Student: What chemical problem does this site pose for a binder?

Tutor: It is a surface of loops where greasy side chains lie among charged and polar ones, so a binder must cover the former without stranding the latter. The target is acyl-[acyl-carrier-protein]--UDP-N-acetylglucosamine O-acyltransferase from Verrucomicrobiota, possibly just one domain of it. Every structure and binding verdict here is computed rather than measured.

Student: The target sequence is: MIETKVHPTAIVDPSAKIGASTEIGPFSIVGSQVTIGDKTIVQSHVVIEGEVEIGTGNFIGHGAVIGAPPQDVSFSPERKTKVEIGNHNIIREYCTIHRGTAEASATKLVIRTF

The starting binder, a nanobody, is: QVQLQESGGGLVQAGGSLRLSCAVSGSGIFIRQTDWYRQAPGKQRELVASLSAFGATDYADSVKGRFTITRDNAKNTVYLQMNSLKPEDTAVYYCHAIILELGERAIENDYWGQGTQVTVSS

A model of the two together, with the target as the first chain:
Amino acid sequence: MIETKVHPTAIVDPSAKIGASTEIGPFSIVGSQVTIGDKTIVQSHVVIEGEVEIGTGNFIGHGAVIGAPPQDVSFSPERKTKVEIGNHNIIREYCTIHRGTAEASATKLVIRTF
Amino acid sequence: QVQLQESGGGLVQAGGSLRLSCAVSGSGIFIRQTDWYRQAPGKQRELVASLSAFGATDYADSVKGRFTITRDNAKNTVYLQMNSLKPEDTAVYYCHAIILELGERAIENDYWGQGTQVTVSS
Repeated sequence: MIETKVHPTAIVDPSAKIGASTEIGPFSIVGSQVTIGDKTIVQSHVVIEGEVEIGTGNFIGHGAVIGAPPQDVSFSPERKTKVEIGNHNIIREYCTIHRGTAEASATKLVIRTF
Repeated sequence: QVQLQESGGGLVQAGGSLRLSCAVSGSGIFIRQTDWYRQAPGKQRELVASLSAFGATDYADSVKGRFTITRDNAKNTVYLQMNSLKPEDTAVYYCHAIILELGERAIENDYWGQGTQVTVSS
């Protein structure tokens, strides 16, 4: 099994679950409620916060922000909202994917299987 | 289509130096890892050096301190600087890469170069 590689400047919470062969690039931040599957690339300066599930084989471009609370002023941090990203997705540079605003809701990216 | 082209091999006397190059061609790709392997006559192919996407390196014990793997991101080219060469370094050297192809989806494949001969004479 190929080791997970985390750049020394990245900050990965010890509670995060990071799969095999996943690489975390420089200056990226991975929060405590984050799960990342195998073979995913997280480039530099990526922030993954909140409850986030990311599957296998994804590519997350530089500066992406995943799981930030929505910009809606009615959002409460106590709401259980999350982001779910399937497998083999490409998240472009500086893309922002917010958590949902409703209790028990999720922001999902569709898995494109063949 | 992704292609790997090695260059820089040749004949060198023991104690000398060579620099191998591996140019990676292709659009819409991300190079996850690049490796140099070598295969001496009658032996199995062995890993010599590895370089991850974000700069982590690993070396076979037999080459530590003598070989250095680096990458020029602008040229998508990986180098193996080989110093203090010994006759036992004689082999065909192969570039290998694990590459994400970023089309509609991120798809991982591995690729090999054709190899370049390094011969170290005593």

Tutor: Numbering runs sequentially along each chain, not by an antibody scheme. Replacements are always in the binder, and each variant is compared with the parent sequence, the best design so far.

Student: Take A to F at position 53, L to Q at position 100 and G to I at position 103. A53 in CDR2 hydrogen-bonds through its backbone to target E23; in CDR3, L100 rests on target F59 and G103 grazes I90. What do these replacements do to binding?

Tutor: They greatly weaken predicted binding, leaving no reliable pose. Added bulk or lost greasy contact could be responsible, but the three cannot be separated.

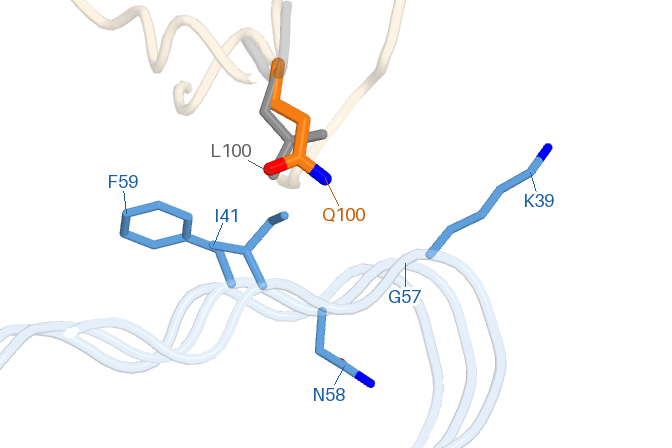
L to Q at position 100 near target I41 and F59, with the old side chain gray, the new one orange and target residues blue. Each close-up shows one of several predicted models, with close polar atoms joined by dashes; some don't hold up in repeat predictions, and the text doesn't count them.

Student: F30 in CDR1 lies against target I41 and F59. With F to H at position 30, does binding go down?

Tutor: Yes, the prediction drops sharply, and no dependable pose emerges. In this parent, a smaller, more polar ring may cover that greasy pair too poorly.

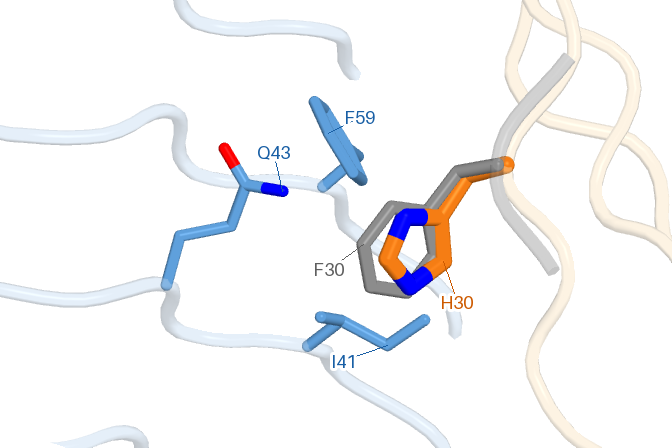
F to H at position 30, beside target I41, Q43 and F59.

Student: Summarise the effect of R to Y at position 32 with A to Y at position 106. R32 hydrogen-bonds to the backbone of target S21 and K39 and touches I41; A106 uses its backbone to hydrogen-bond to target H88.

Tutor: Greatly reduced predicted binding, with no trustworthy pose. Either tyrosine might disrupt the hydrogen bonds at its position.

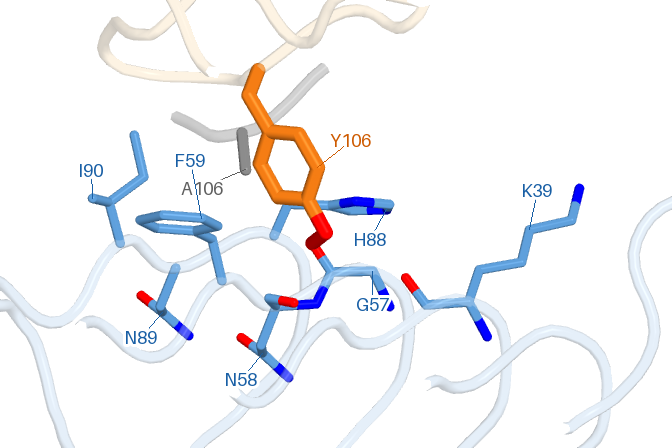
A to Y at position 106, near target H88, N89 and I90.

Student: What do G to N at position 103 and R to E at position 105 do? G103 grazes target I90, and R105 leans on H88.

Tutor: They strengthen predicted binding, and this becomes the parent sequence. Both positions keep their partners, so contacts don't explain the gain. Possibly an acid suits the neighbourhood of target R112 better than another arginine.

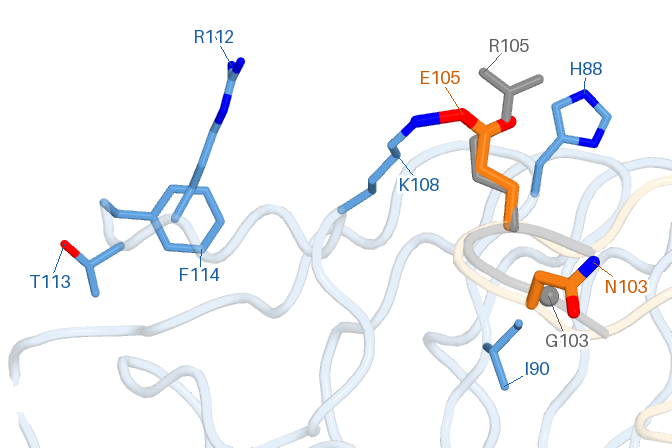
R to E at position 105 and G to N at position 103, near target H88, I90 and R112.

Student: Consider G to D at position 28, F to H at position 30 and L to M at position 100. G28 has no steady partner, F30 touches target I41, Q43 and F59, and L100 now touches I41. Does binding fall?

Tutor: No, it is predicted to rise, and all three carry forward. D28 forms a salt bridge with target R92, H30 hydrogen-bonds to E23 while covering I41 and F59, and M100 reaches both of those. Binder R32 also pairs with target E23, leaving K39. Histidine fares badly alone in the starting design, so its value seems to depend on the surrounding sequence.

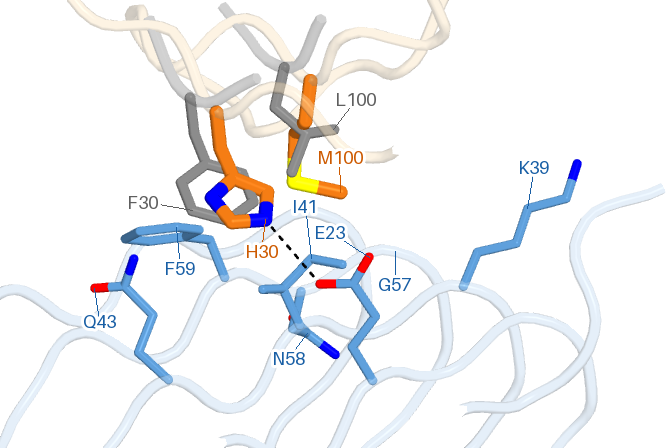
F to H at position 30 and L to M at position 100, near target E23, I41 and F59.

Student: H30 now touches target E23, I41 and F59. Sum up H to Q at position 30.

Tutor: Much lower predicted binding, and no credible pose. Glutamine can hydrogen-bond too, so the missing piece is probably a flat ring against the greasy pair.

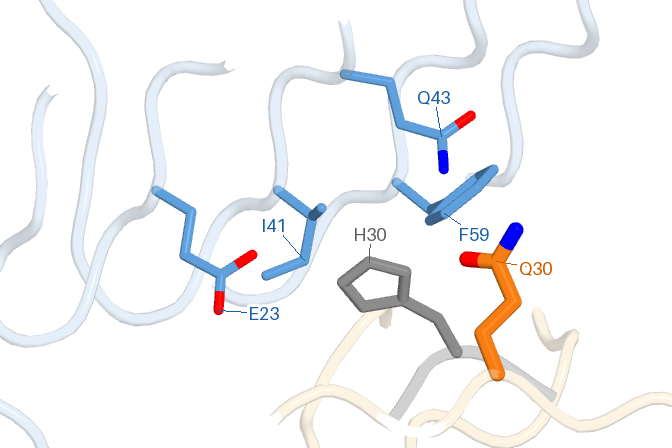
H to Q at position 30, laid onto the parent's pose near target E23, I41 and F59.

Student: A56 has no steady contact, and I98 touches target I2. What happens with A to S at position 56 and I to V at position 98?

Tutor: Predicted binding strengthens, giving a new parent sequence. S56 brushes target K5, and the smaller V98 still meets I2. Such small contact changes offer no clear explanation.

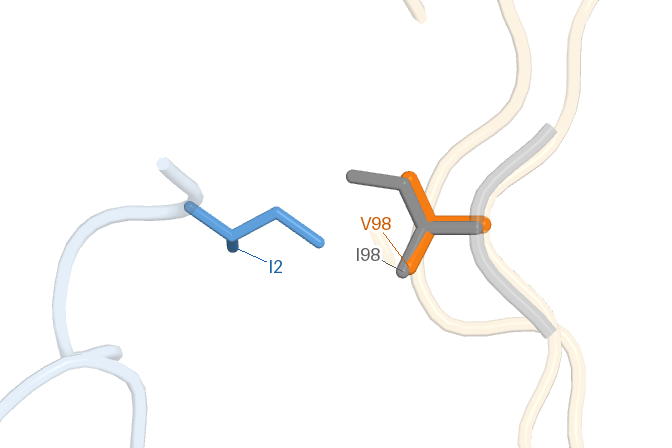
I to V at position 98, beside target I2.

Student: F54 in CDR2 lies against target K5, H7, I24 and G25, while N103 grazes I90. Do F to R at position 54 and N to Y at position 103 lower binding?

Tutor: Yes, steeply, in the prediction. R54 keeps only K5, and Y103 merely skims I90 and R92. Binder E104 gains a salt bridge to target R112, but losing the ring's broad contact and placing a positive charge beside K5 probably outweigh it.

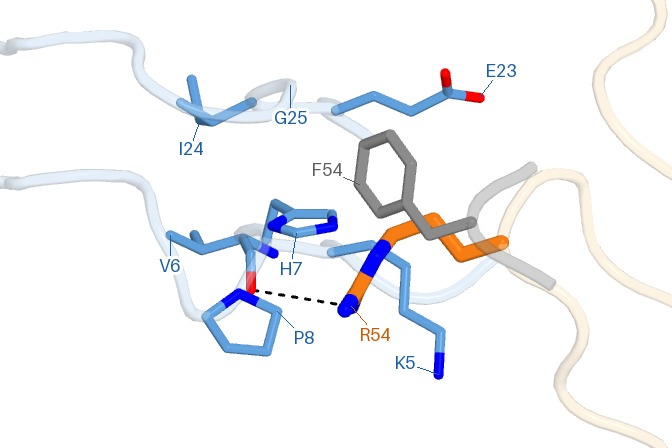
F to R at position 54, near target K5, H7, I24 and G25.

Student: Summarise T to N at position 34, where the threonine has no steady target contact.

Tutor: Essentially unaltered predicted binding, so the parent stays. N34 finds no partner either, which likely explains the tolerance, although binder R32 drops one hydrogen bond to target S21.

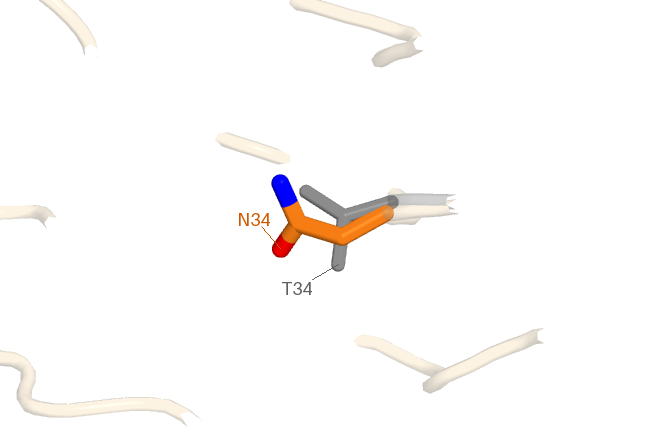
T to N at position 34, with no target residue close enough to draw.

Student: What about R to I at position 32, F to G at position 54 and L to S at position 102? R32 bonds to target S21 and E23, F54 covers its patch around H7, and L102 touches F59 and I90, with a backbone hydrogen bond to R92.

Tutor: Predicted binding weakens greatly, with no convincing pose. Removing a charge and two greasy side chains presumably strips away too much, though each one's share is unknown.

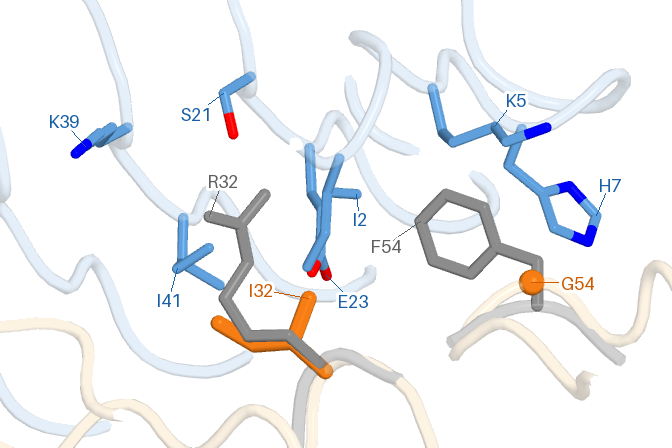
R to I at position 32 and F to G at position 54, laid onto the parent's pose near target K5, H7, S21 and E23.

Student: Take D to M at position 28, F to N at position 54 and N to L at position 103. D28 pairs with target R92, F54 spans K5, H7, I24 and G25, and N103 grazes I90. Does binding decline?

Tutor: Yes, it is predicted to. M28 only brushes R92, N54 retains just K5, and L103 hardly reaches I90 and R92. Both the lost salt bridge and the lost ring are plausible causes.

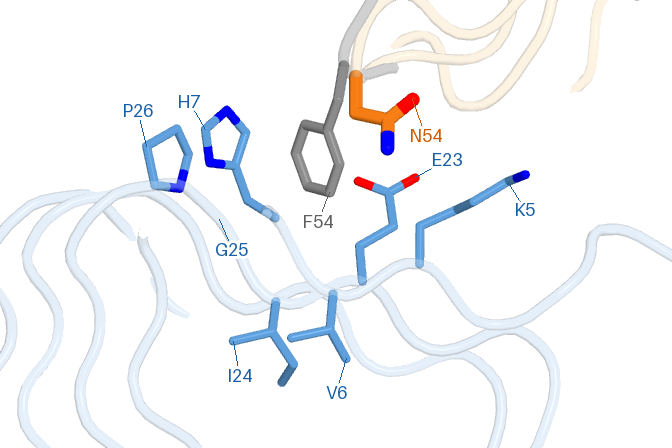
F to N at position 54, near target K5, H7 and I24.

Student: Sum up F to L at position 54 with L to F at position 102. F54 has those same partners, and L102 touches target F59 and I90 and bonds to R92.

Tutor: Reduced predicted binding. L54 touches K5, V6, H7 and E23 but leaves I24 and G25. F102 keeps its neighbours but loses the backbone hydrogen bond. Both remain greasy, which suggests that shape matters too.

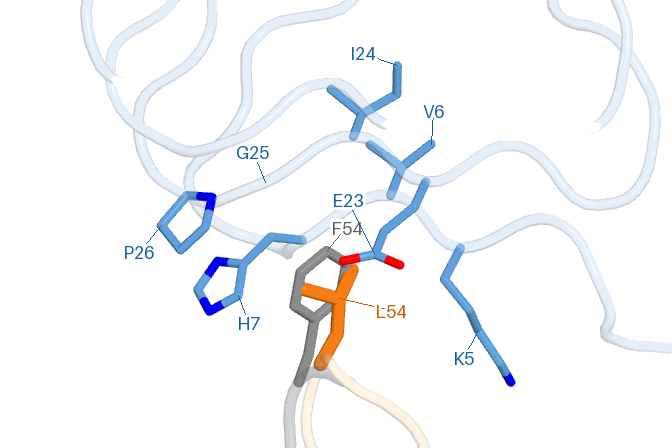
F to L at position 54, near target K5, V6, H7 and E23.

Student: A106 sits against target H88, held by backbone hydrogen bonds. What does A to L at position 106 do?

Tutor: It weakens predicted binding severely. L106 touches H88, N89 and I90, but those hydrogen bonds vanish, and binder L102 loses its hold on target I90 and R92. The larger side chain probably pushes the backbones apart, which would also fit the tyrosine variant.

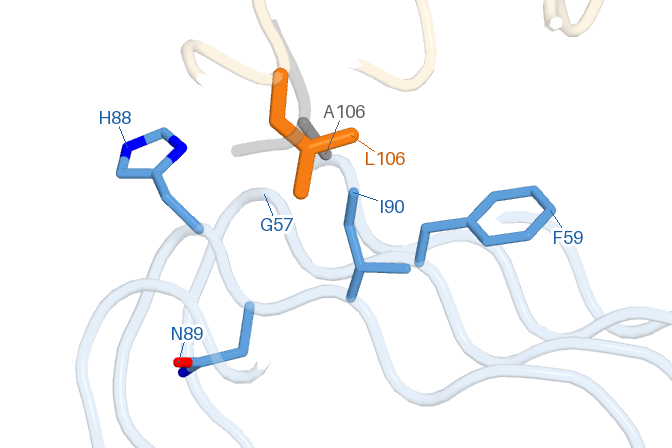
A to L at position 106, near target H88, N89 and I90.

Student: N103 grazes target I90, while E105 touches H88 and now forms a salt bridge with R112. With N to D at position 103 and E to D at position 105, does binding drop?

Tutor: No, the prediction stays about level, and the parent is kept. D103 still grazes I90. D105 leaves H88 but preserves the salt bridge, suggesting that charge matters more than length there.

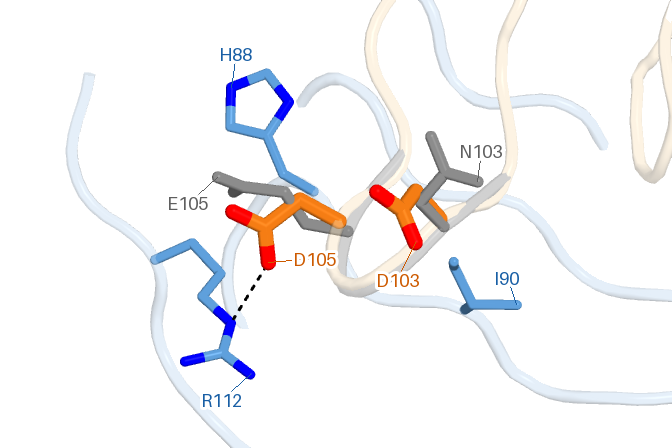
E to D at position 105 and N to D at position 103, near target H88, I90 and R112.

Student: Summarise F to N at position 54 with E to Q at position 105, starting from the ring's patch around target H7 and the acid's bridge to R112.

Tutor: Lower predicted binding. N54 again touches only K5, and neutral Q105 keeps H88 but loses R112. Either loss could account for it.

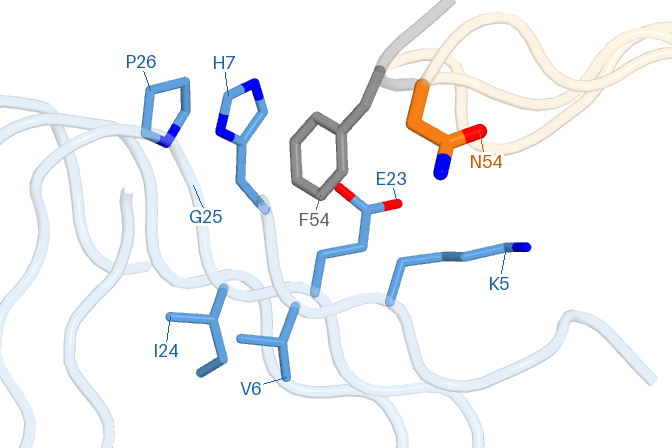
F to N at position 54, beside target K5, H7, I24 and G25.

Student: D28 pairs with target R92, and M100 touches I41, G57 and F59. What comes of D to N at position 28 and M to L at position 100?

Tutor: They weaken predicted binding. N28 has no steady partner, and L100 keeps I41 and F59 but misses G57. The acid's charge, methionine's flexible reach, or both may be useful.

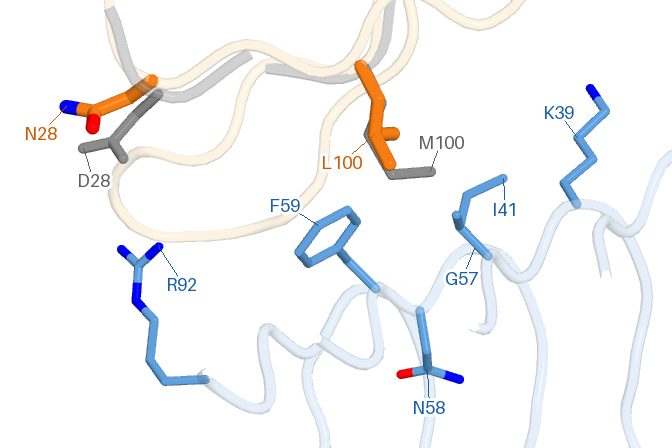
M to L at position 100 and D to N at position 28, near target I41, G57, F59 and R92.

Student: Q33 rests on target I2. Does Q to F at position 33 reduce binding?

Tutor: Yes, according to the prediction. F33 still touches I2. Binder R32 loses a hydrogen bond to target S21, but that also happens harmlessly in the position 34 variant, so the contacts leave this unexplained.

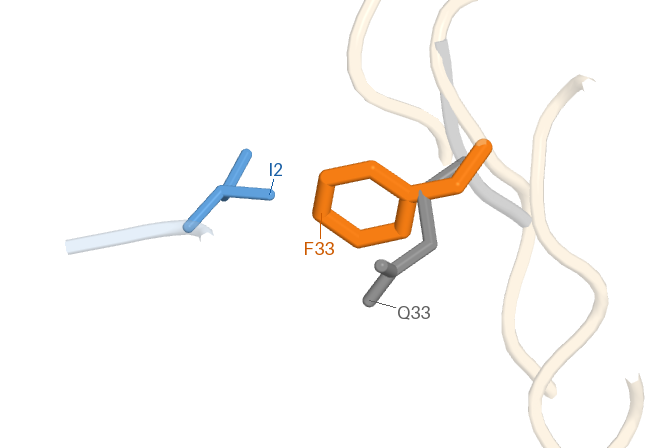
Q to F at position 33, beside target I2.

Student: Sum up S to G at position 52, where the serine just brushes target K5.

Tutor: Enhanced predicted binding, and the replacement is kept. G52 has no steady contact, but its neighbour A53 now rests on target K5 and E23. Removing the side chain may let CDR2 settle closer.

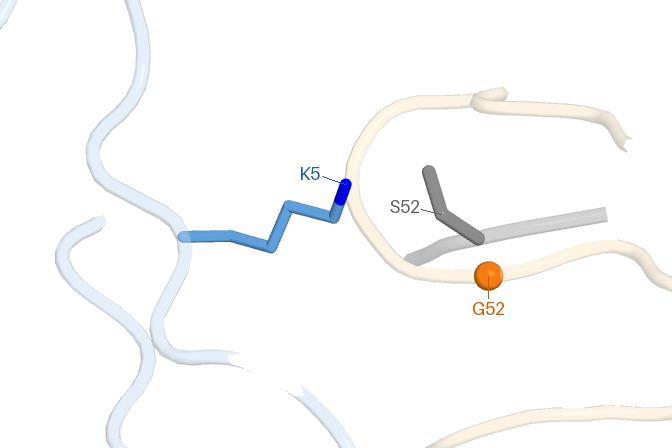
S to G at position 52, near target K5.

Student: Which design is best overall?

Tutor: That one, predicted to bind far better than the start, with a confidently modelled interface. It carries D28, H30, G52, S56, V98, M100, N103 and E105.

Its sequence is: QVQLQESGGGLVQAGGSLRLSCAVSGSDIHIRQTDWYRQAPGKQRELVASLGAFGSTDYADSVKGRFTITRDNAKNTVYLQMNSLKPEDTAVYYCHAVIMELNEEAIENDYWGQGTQVTVSS

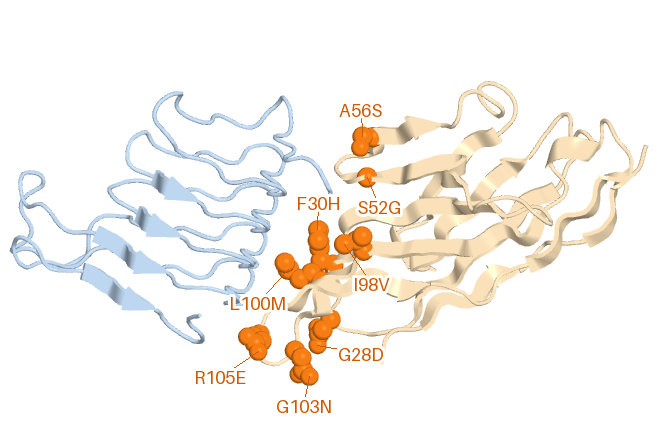
The final complex, with the target pale blue, the binder pale orange and side chains that differ from the start as orange spheres.

Student: What does this target want from a binder?

Tutor: The predictions favor greasy cover for target I41, F59 and I90, supplied by M100, L102 and a ring at binder position 30, where histidine can also bond to target E23. They favor an aromatic F54 against target K5, H7 and I24 to P26, and V98 and Q33 beside target I2.

Around these, they favor complementary charges: binder R32 at target E23 and S21, and an acid at binder position 105 facing target R112. An acid at binder position 28 may help, although its bridge to target R92 is not among the final contacts.

Binder positions 52 and 106 do best small, the latter apparently so its backbone can bond to target H88. Avoid bulk at 106, glutamine at 30 and phenylalanine at 33. Every variant replacing F54 or R32 also fares worse in the predictions, though always alongside other replacements.